A surface that mixes carboxylates with exposed leucines poses a double problem: a binder must compensate the charges it buries while also covering the nonpolar groups beside them. Such a site lies on the helices and loops of the target here, a NIF system FeS cluster assembly NifU N-terminal domain-containing protein from Holophagaceae. The binder is an antibody Fv, numbered sequentially along each chain. All structures and effects on binding are computed, and none has been tested by experiment.

Target: MLPSSIGFRLVPGNFSPMKGADLHGRAQEGGCGHALDLWLKVEDGRVAAGSYTTDGCESFVICGSLVAHLVRGRTLQEAAAMDVEDVLEALGDGDDASYHSAELAVDALRDALANPWPAPGPRP

Starting design: VH: EVQLQQSGAELVRPGASVKLSCTASGFTITNRIMHWVKQRPEQGLEWIGRIRPRRGTTRYAPKFQDKATITADTSSNTAYLQLSSLTSEDTAVYYCTRPNFDTFFAFAYWGQGTTLTVSS VL: DIQMTQTTSSLSASLGDRVTISCRASQDIADRLNWYQQKPDGTVKLLIYYADDLESGVPSRFSGSGSGTDYSLTISNLEQEDIATYFCQQDLSKLRTFGGGTKLEIK

Here is the predicted structure of the unmutated complex.
Amino acid sequence: MLPSSIGFRLVPGNFSPMKGADLHGRAQEGGCGHALDLWLKVEDGRVAAGSYTTDGCESFVICGSLVAHLVRGRTLQEAAAMDVEDVLEALGDGDDASYHSAELAVDALRDALANPWPAPGPRP
Amino acid sequence: EVQLQQSGAELVRPGASVKLSCTASGFTITNRIMHWVKQRPEQGLEWIGRIRPRRGTTRYAPKFQDKATITADTSSNTAYLQLSSLTSEDTAVYYCTRPNFDTFFAFAYWGQGTTLTVSS
Amino acid sequence: DIQMTQTTSSLSASLGDRVTISCRASQDIADRLNWYQQKPDGTVKLLIYYADDLESGVPSRFSGSGSGTDYSLTISNLEQEDIATYFCQQDLSKLRTFGGGTKLEIK
């Protein structure tokens, strides 16, 4: 079970696909085949919201939730600069199991950002 | 109780190297990102870099890339900062520090600081 | 690199005063702003993280505010133990940067 401070960072309602997302990414681990999906809404060049799903265990849920939270307010370039060790630092748990879960979440983020130009917005 | 105990003051000559230490108690450094910060007299604080002790991976500020080497010894629960080719610009107080889980990246725990004086 | 500017390097105030210390970032840092207190003996403590979250054990007379590029630390009801230098710091980028500090003295 998560420490209460970790549980505070899990955002209710962000464990779901995002209808109308501007960006979507997915990563799947080679071993047990678990996957993580990440959706981002972008406003004024910054991440306005993030959500995720995963079929993995609690550690994937924690890392997905954390990445979706940490990218809020960042530009796409700043979001792309986030790496696994940044997630581990924020998580406060750098063991190899946590590294694997963080890696999957970061891979999904990078997949979402692989097209750094989201589809053009509505014309004025 | 979380504590970061740093080694004592150092007086060294220009051109030498020095290795400063930071020993943790109340937690094990293996799974914690450890950071080093420099403070020159009458100046602000500068982030030097960090280490993930479990794998020894490091990240440095560009200014310190060729000056500093951060290492860790998990068996002694100690992080190290080595500074090479010392000049008067390296005269400073050096802090080790780490974030806490609930402060994200903010440095929640600080060592007492180590004064390094580089003098001819 | 993100520059952090504290234009006031030194500030004098009386016990019981309300003091505000300002910090400006060279770009929007999305509330990734921390405040530290350094006592005269060199001891450093985290006061505020994420712009306005109070660290555990820090007196409630300390508060943070601001957004975007402009941030402030406020100390209400100034006490003798608040004699210190105060630094802001951004952690949005991997390259953490600090303000130059504001030294607070009691007159």

Binder residues carry the label VH or VL, and unlabelled residues belong to the target. Initially, VH R50, VH R59, VL K94 and VL R96 pair with the acidic cluster of D83, E85, D86 and E89, while the phenylalanines of CDR-H3 cover leucines nearby. This design is the first reference, the best so far, against which a candidate is judged.

With VH R32N/F101L/F104L, predicted affinity is much lower. VH N32 loses the arginine's hydrogen bond to the G92 backbone. In CDR-H3, VH L101 keeps only L91 from a patch that included S5, I6 and G92, and VH L104 leaves R9, L66, H69 and L70 for F8. The smaller side chains probably cover too little surface.

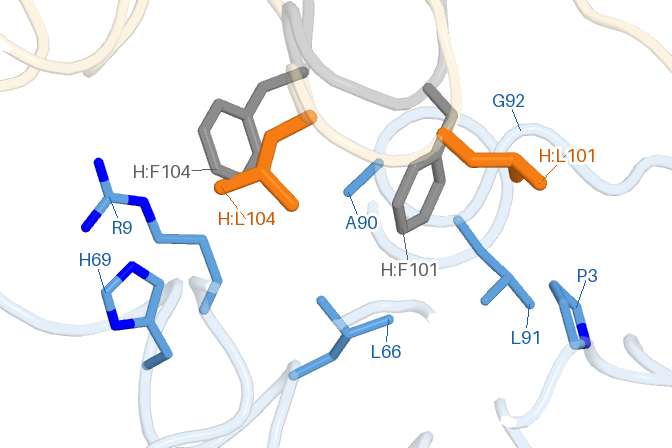
VH F104L and F101L near target L66, H69 and L91, with old side chains gray, new ones orange and target residues blue. Only one of the repeated predictions is pictured each time, with dashes for its possible hydrogen bonds; some don't hold up in repeat predictions, and the text doesn't count them.

VH R52Q/D102E/T103L is computed to be strongly unfavorable, and no reliable complex emerges. In CDR-H2, VH R52 lay against E85, L88 and Y99, bonded to the G94 backbone and paired with D96. Glutamine is shorter and neutral, which may matter more than the changes at two CDR-H3 positions that hardly engage the target.

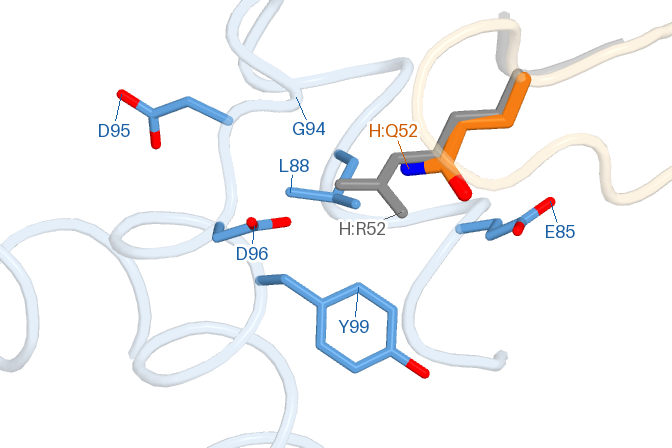
VH R52Q laid onto the reference pose, near target E85, L88 and D96.

Predicted binding is greatly reduced by VH I33T/P99A/N100S/F105K, again without a dependable pose. VH I33 and VH P99 rested on E89, and VH F105 on L70, D86, E89 and A90. Despite the neighboring acids, lysine may be a poor occupant of this partly nonpolar spot.

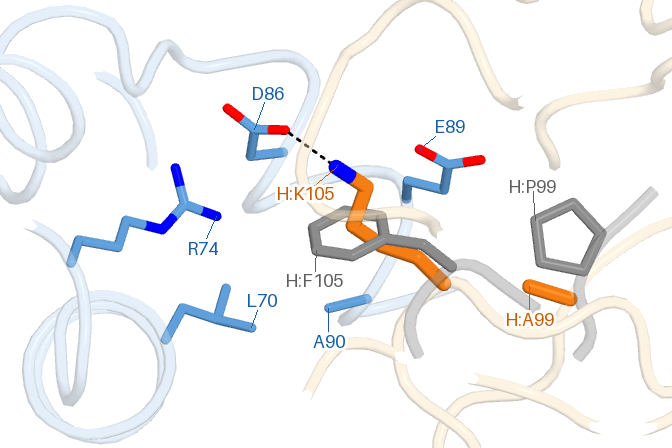
VH F105K and P99A near target L70, E89 and A90.

VH R32Y/R50H with VL D28A/K94N is expected to hurt severely, leaving the binding mode uncertain. The mutations remove the charges behind salt bridges from VH R50 to E85, D86 and E89, from VL K94 to D83 and D86, and from VL D28 to R46. Lost charge complementarity is the likely cause.

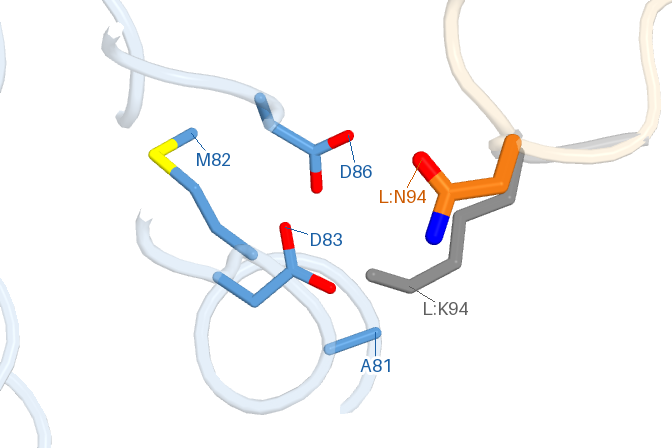
VL K94N superposed on the reference pose, beside target A81, D83 and D86.

For VH I33F/D102E with VL R32Y, predicted affinity increases, and the candidate becomes the reference. VH F33, in CDR-H1, extends the isoleucine's contact with E89 to E85 and L88. In CDR-L1, VL Y32 preserves hydrogen bonds to the L70 and R72 backbone and lies against R74, where the arginine had placed like charges together. Added packing and relieved repulsion could both contribute, while VH E102 only grazes G7.

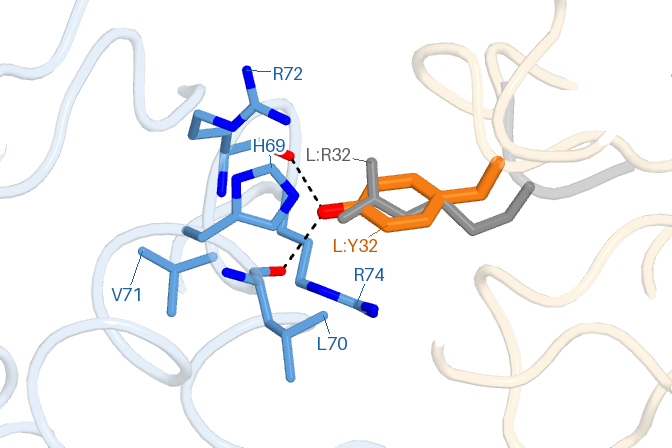
VL R32Y beside target L70, R72 and R74.

Combining VH F33W with VL Y32D/L92G makes predicted affinity far lower, with no credible pose. Tryptophan may crowd the space over L88, aspartate is probably too short for the tyrosine's backbone bonds, and glycine removes the CDR-L3 side chain that covered R74 and E78.

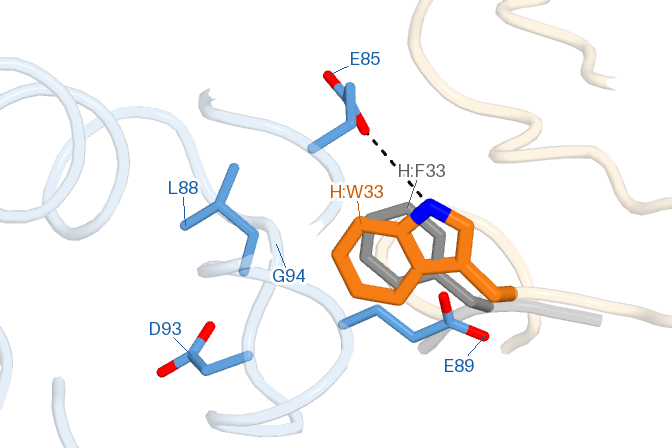
VH F33W near target E85, L88 and E89.

VH R32G/F33P/N100D with VL K94T is also computed to be highly unfavorable and cannot be placed with confidence. VH R32 and VH N100 contribute little contact in this reference, so the likelier costs are the ring over L88 and the lysine's bonds to A81, D83 and D86. Glycine and proline may also distort CDR-H1.

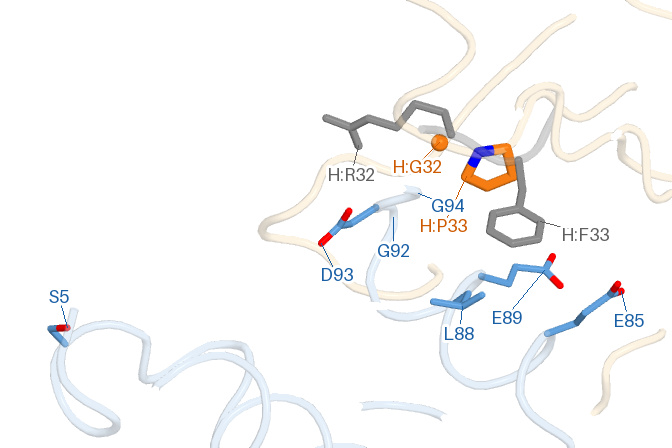
VH F33P and R32G near target L88, E89 and G92.

Predicted binding is improved by VH T30I/R52F with VL D53N/L92F, which are all carried forward. VH F52 gives up salt bridges to E85 and D96 but packs against E85, L88 and G94, while VH R54 takes over D96. Position 52 therefore need not be charged, and nonpolar coverage may be what the earlier glutamine lacked. VL F92 keeps the backbone bond to R74 and additionally covers G73. VH I30 and VL N53 make no stable contact.

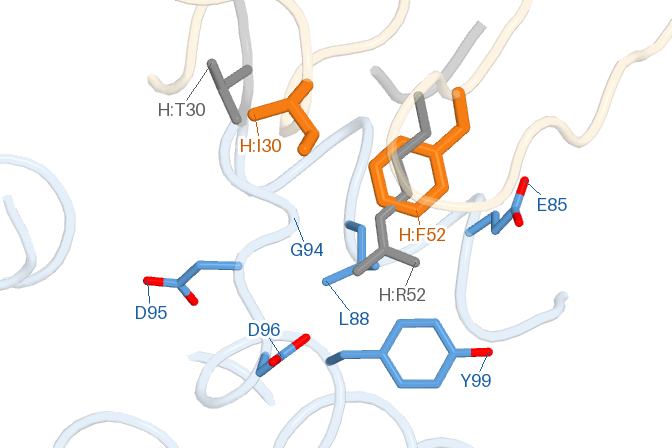
VH R52F and T30I, with target E85, L88, G94 and D96.

With VH R32K/N100V/F105L, predicted affinity is higher, giving a new reference. VH K32 retains a salt bridge to D93 but not the bond to G92, and VH V100 makes no steady contact. VH L105 holds E89 and A90 while releasing L70 and D86. Elsewhere, VH F104 shifts from L66 to A90 and VL Y50 reaches L10. Repacking may help, but the contacts do not clearly explain the gain.

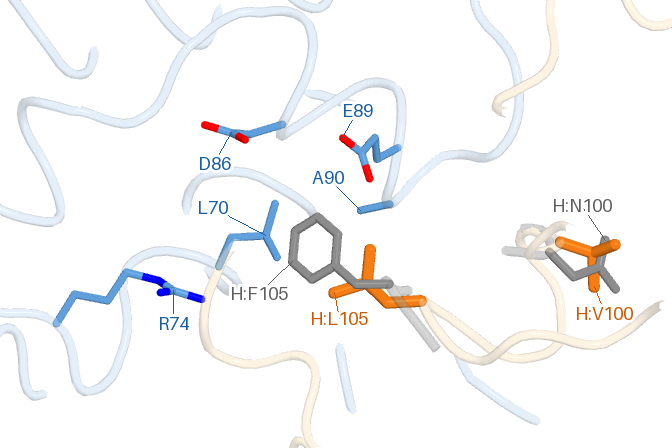
VH F105L and N100V, with target L70, E89 and A90.

Predicted affinity decreases sharply for VH F33W/R55E/F101H with VL R96K, and no trustworthy pose remains. VH H101 puts a polar ring where phenylalanine met L66 and L91, and VH E55 replaces an arginine on Y99 with a negative charge near D96. Either could be costly, as could the bulk of VH W33.

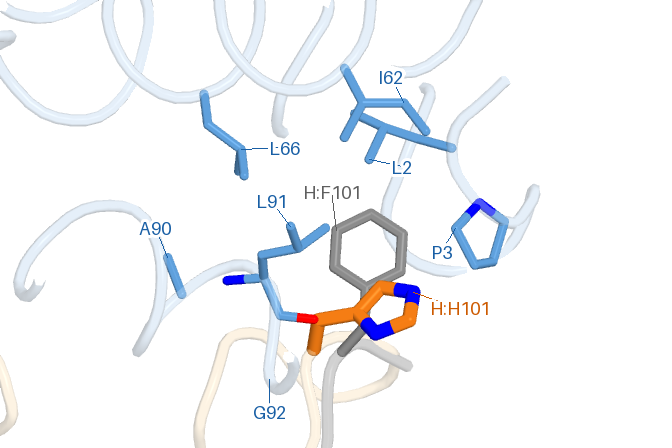
VH F101H overlaid on the reference pose, near target L66 and L91.

VH F52Q/F104V with VL R96K is expected to hurt. VH Q52 hydrogen-bonds to E85 but no longer covers L88 or G94, and VH V104 scarcely reaches A90, leaving L10 and L70. Since VL K96 keeps the salt bridge to E89, lost nonpolar packing is the more plausible explanation.

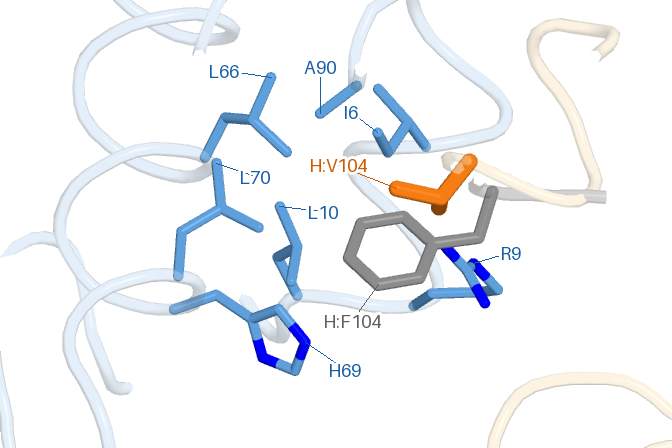
VH F104V near target L10, L70 and A90.

Under VH F33N/F104W/L105N, predicted binding is much reduced. VH N33 retains only E89, and VH W104 moves from L10, L70 and A90 to H69. VH N105 gains hydrogen bonds to the E89 and A90 backbone, but these apparently cannot offset the wider losses, which include the hold of VH F52 on E85 and L88.

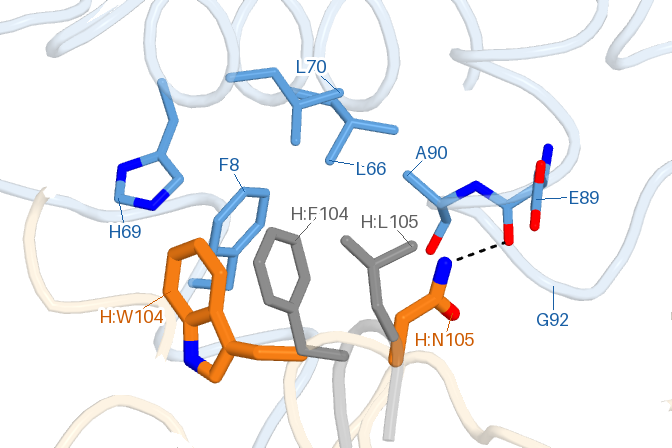
VH F104W and L105N near target H69, L70, E89 and A90.

VH K32G/F33Y with VL Y49D is computed to be unfavorable. VH Y33 still packs on L88 and E89 and now hydrogen-bonds to E85, and the framework residue VL D49 gains a salt bridge to R9. However, VH G32 forfeits the pairing with D93, and VL Y50 leaves L10. The new polar contacts may not repay these losses and their own desolvation.

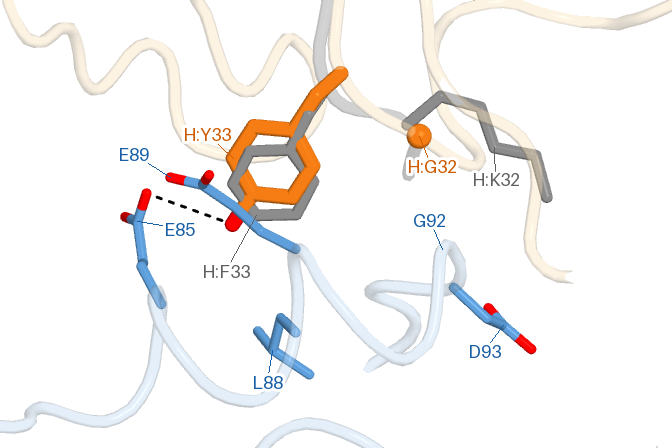
VH F33Y and K32G near target E85, L88 and D93.

For VH F52K/T103F with VL F92Y/R96K, predicted affinity is far lower and the pose is unresolved. VH K52 replaces the ring on L88 with a flexible cation, and VH F103 adds bulk at a position without stable contact. The VL mutations, opposite G73, R74 and E89, are chemically milder, but their shares cannot be separated.

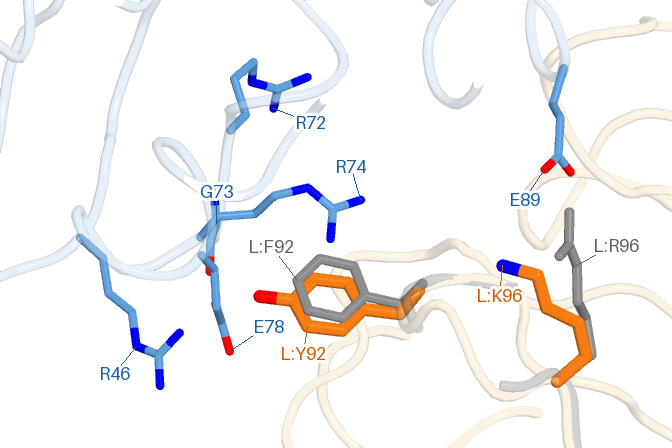
VL F92Y and R96K placed on the reference pose, near target G73, R74 and E89.

The best design overall carries VH T30I/R32K/I33F/R52F/N100V/D102E/F105L and VL R32Y/D53N/L92F. Its modeled interface is confident, and its predicted affinity is much higher than that of the start.

Final design: VH: EVQLQQSGAELVRPGASVKLSCTASGFTIINKFMHWVKQRPEQGLEWIGRIFPRRGTTRYAPKFQDKATITADTSSNTAYLQLSSLTSEDTAVYYCTRPVFETFLAFAYWGQGTTLTVSS VL: DIQMTQTTSSLSASLGDRVTISCRASQDIADYLNWYQQKPDGTVKLLIYYADNLESGVPSRFSGSGSGTDYSLTISNLEQEDIATYFCQQDFSKLRTFGGGTKLEIK

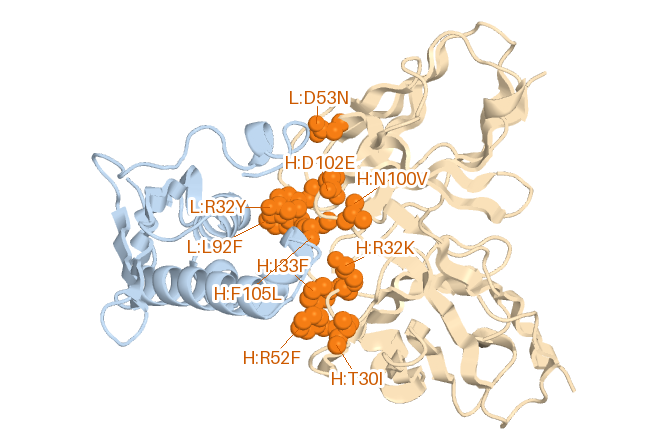
The whole final complex, with the target pale blue, the binder pale orange and side chains that differ from the start as orange spheres.

Because mutations always come in groups, preferences at individual positions remain inferences. The predictions favor cations at VH 50, VH 59, VL 94 and VL 96 for the acidic cluster, and at VH 32 and VH 54 for D93 and D96. Between these charges they favor nonpolar coverage: phenylalanines at VH 33 and VH 52 over E85 and L88, phenylalanines at VH 101 and VH 104 over L66, L91, L10 and L70, and leucine at VH 105 against E89 and A90. Near L70 and R74, uncharged aromatics suit VL 32 and VL 92. The predictions argue against stripping the cations, shrinking the rings, enlarging VH 33 or VH 104 to tryptophan, and exchanging nonpolar packing for an isolated hydrogen bond.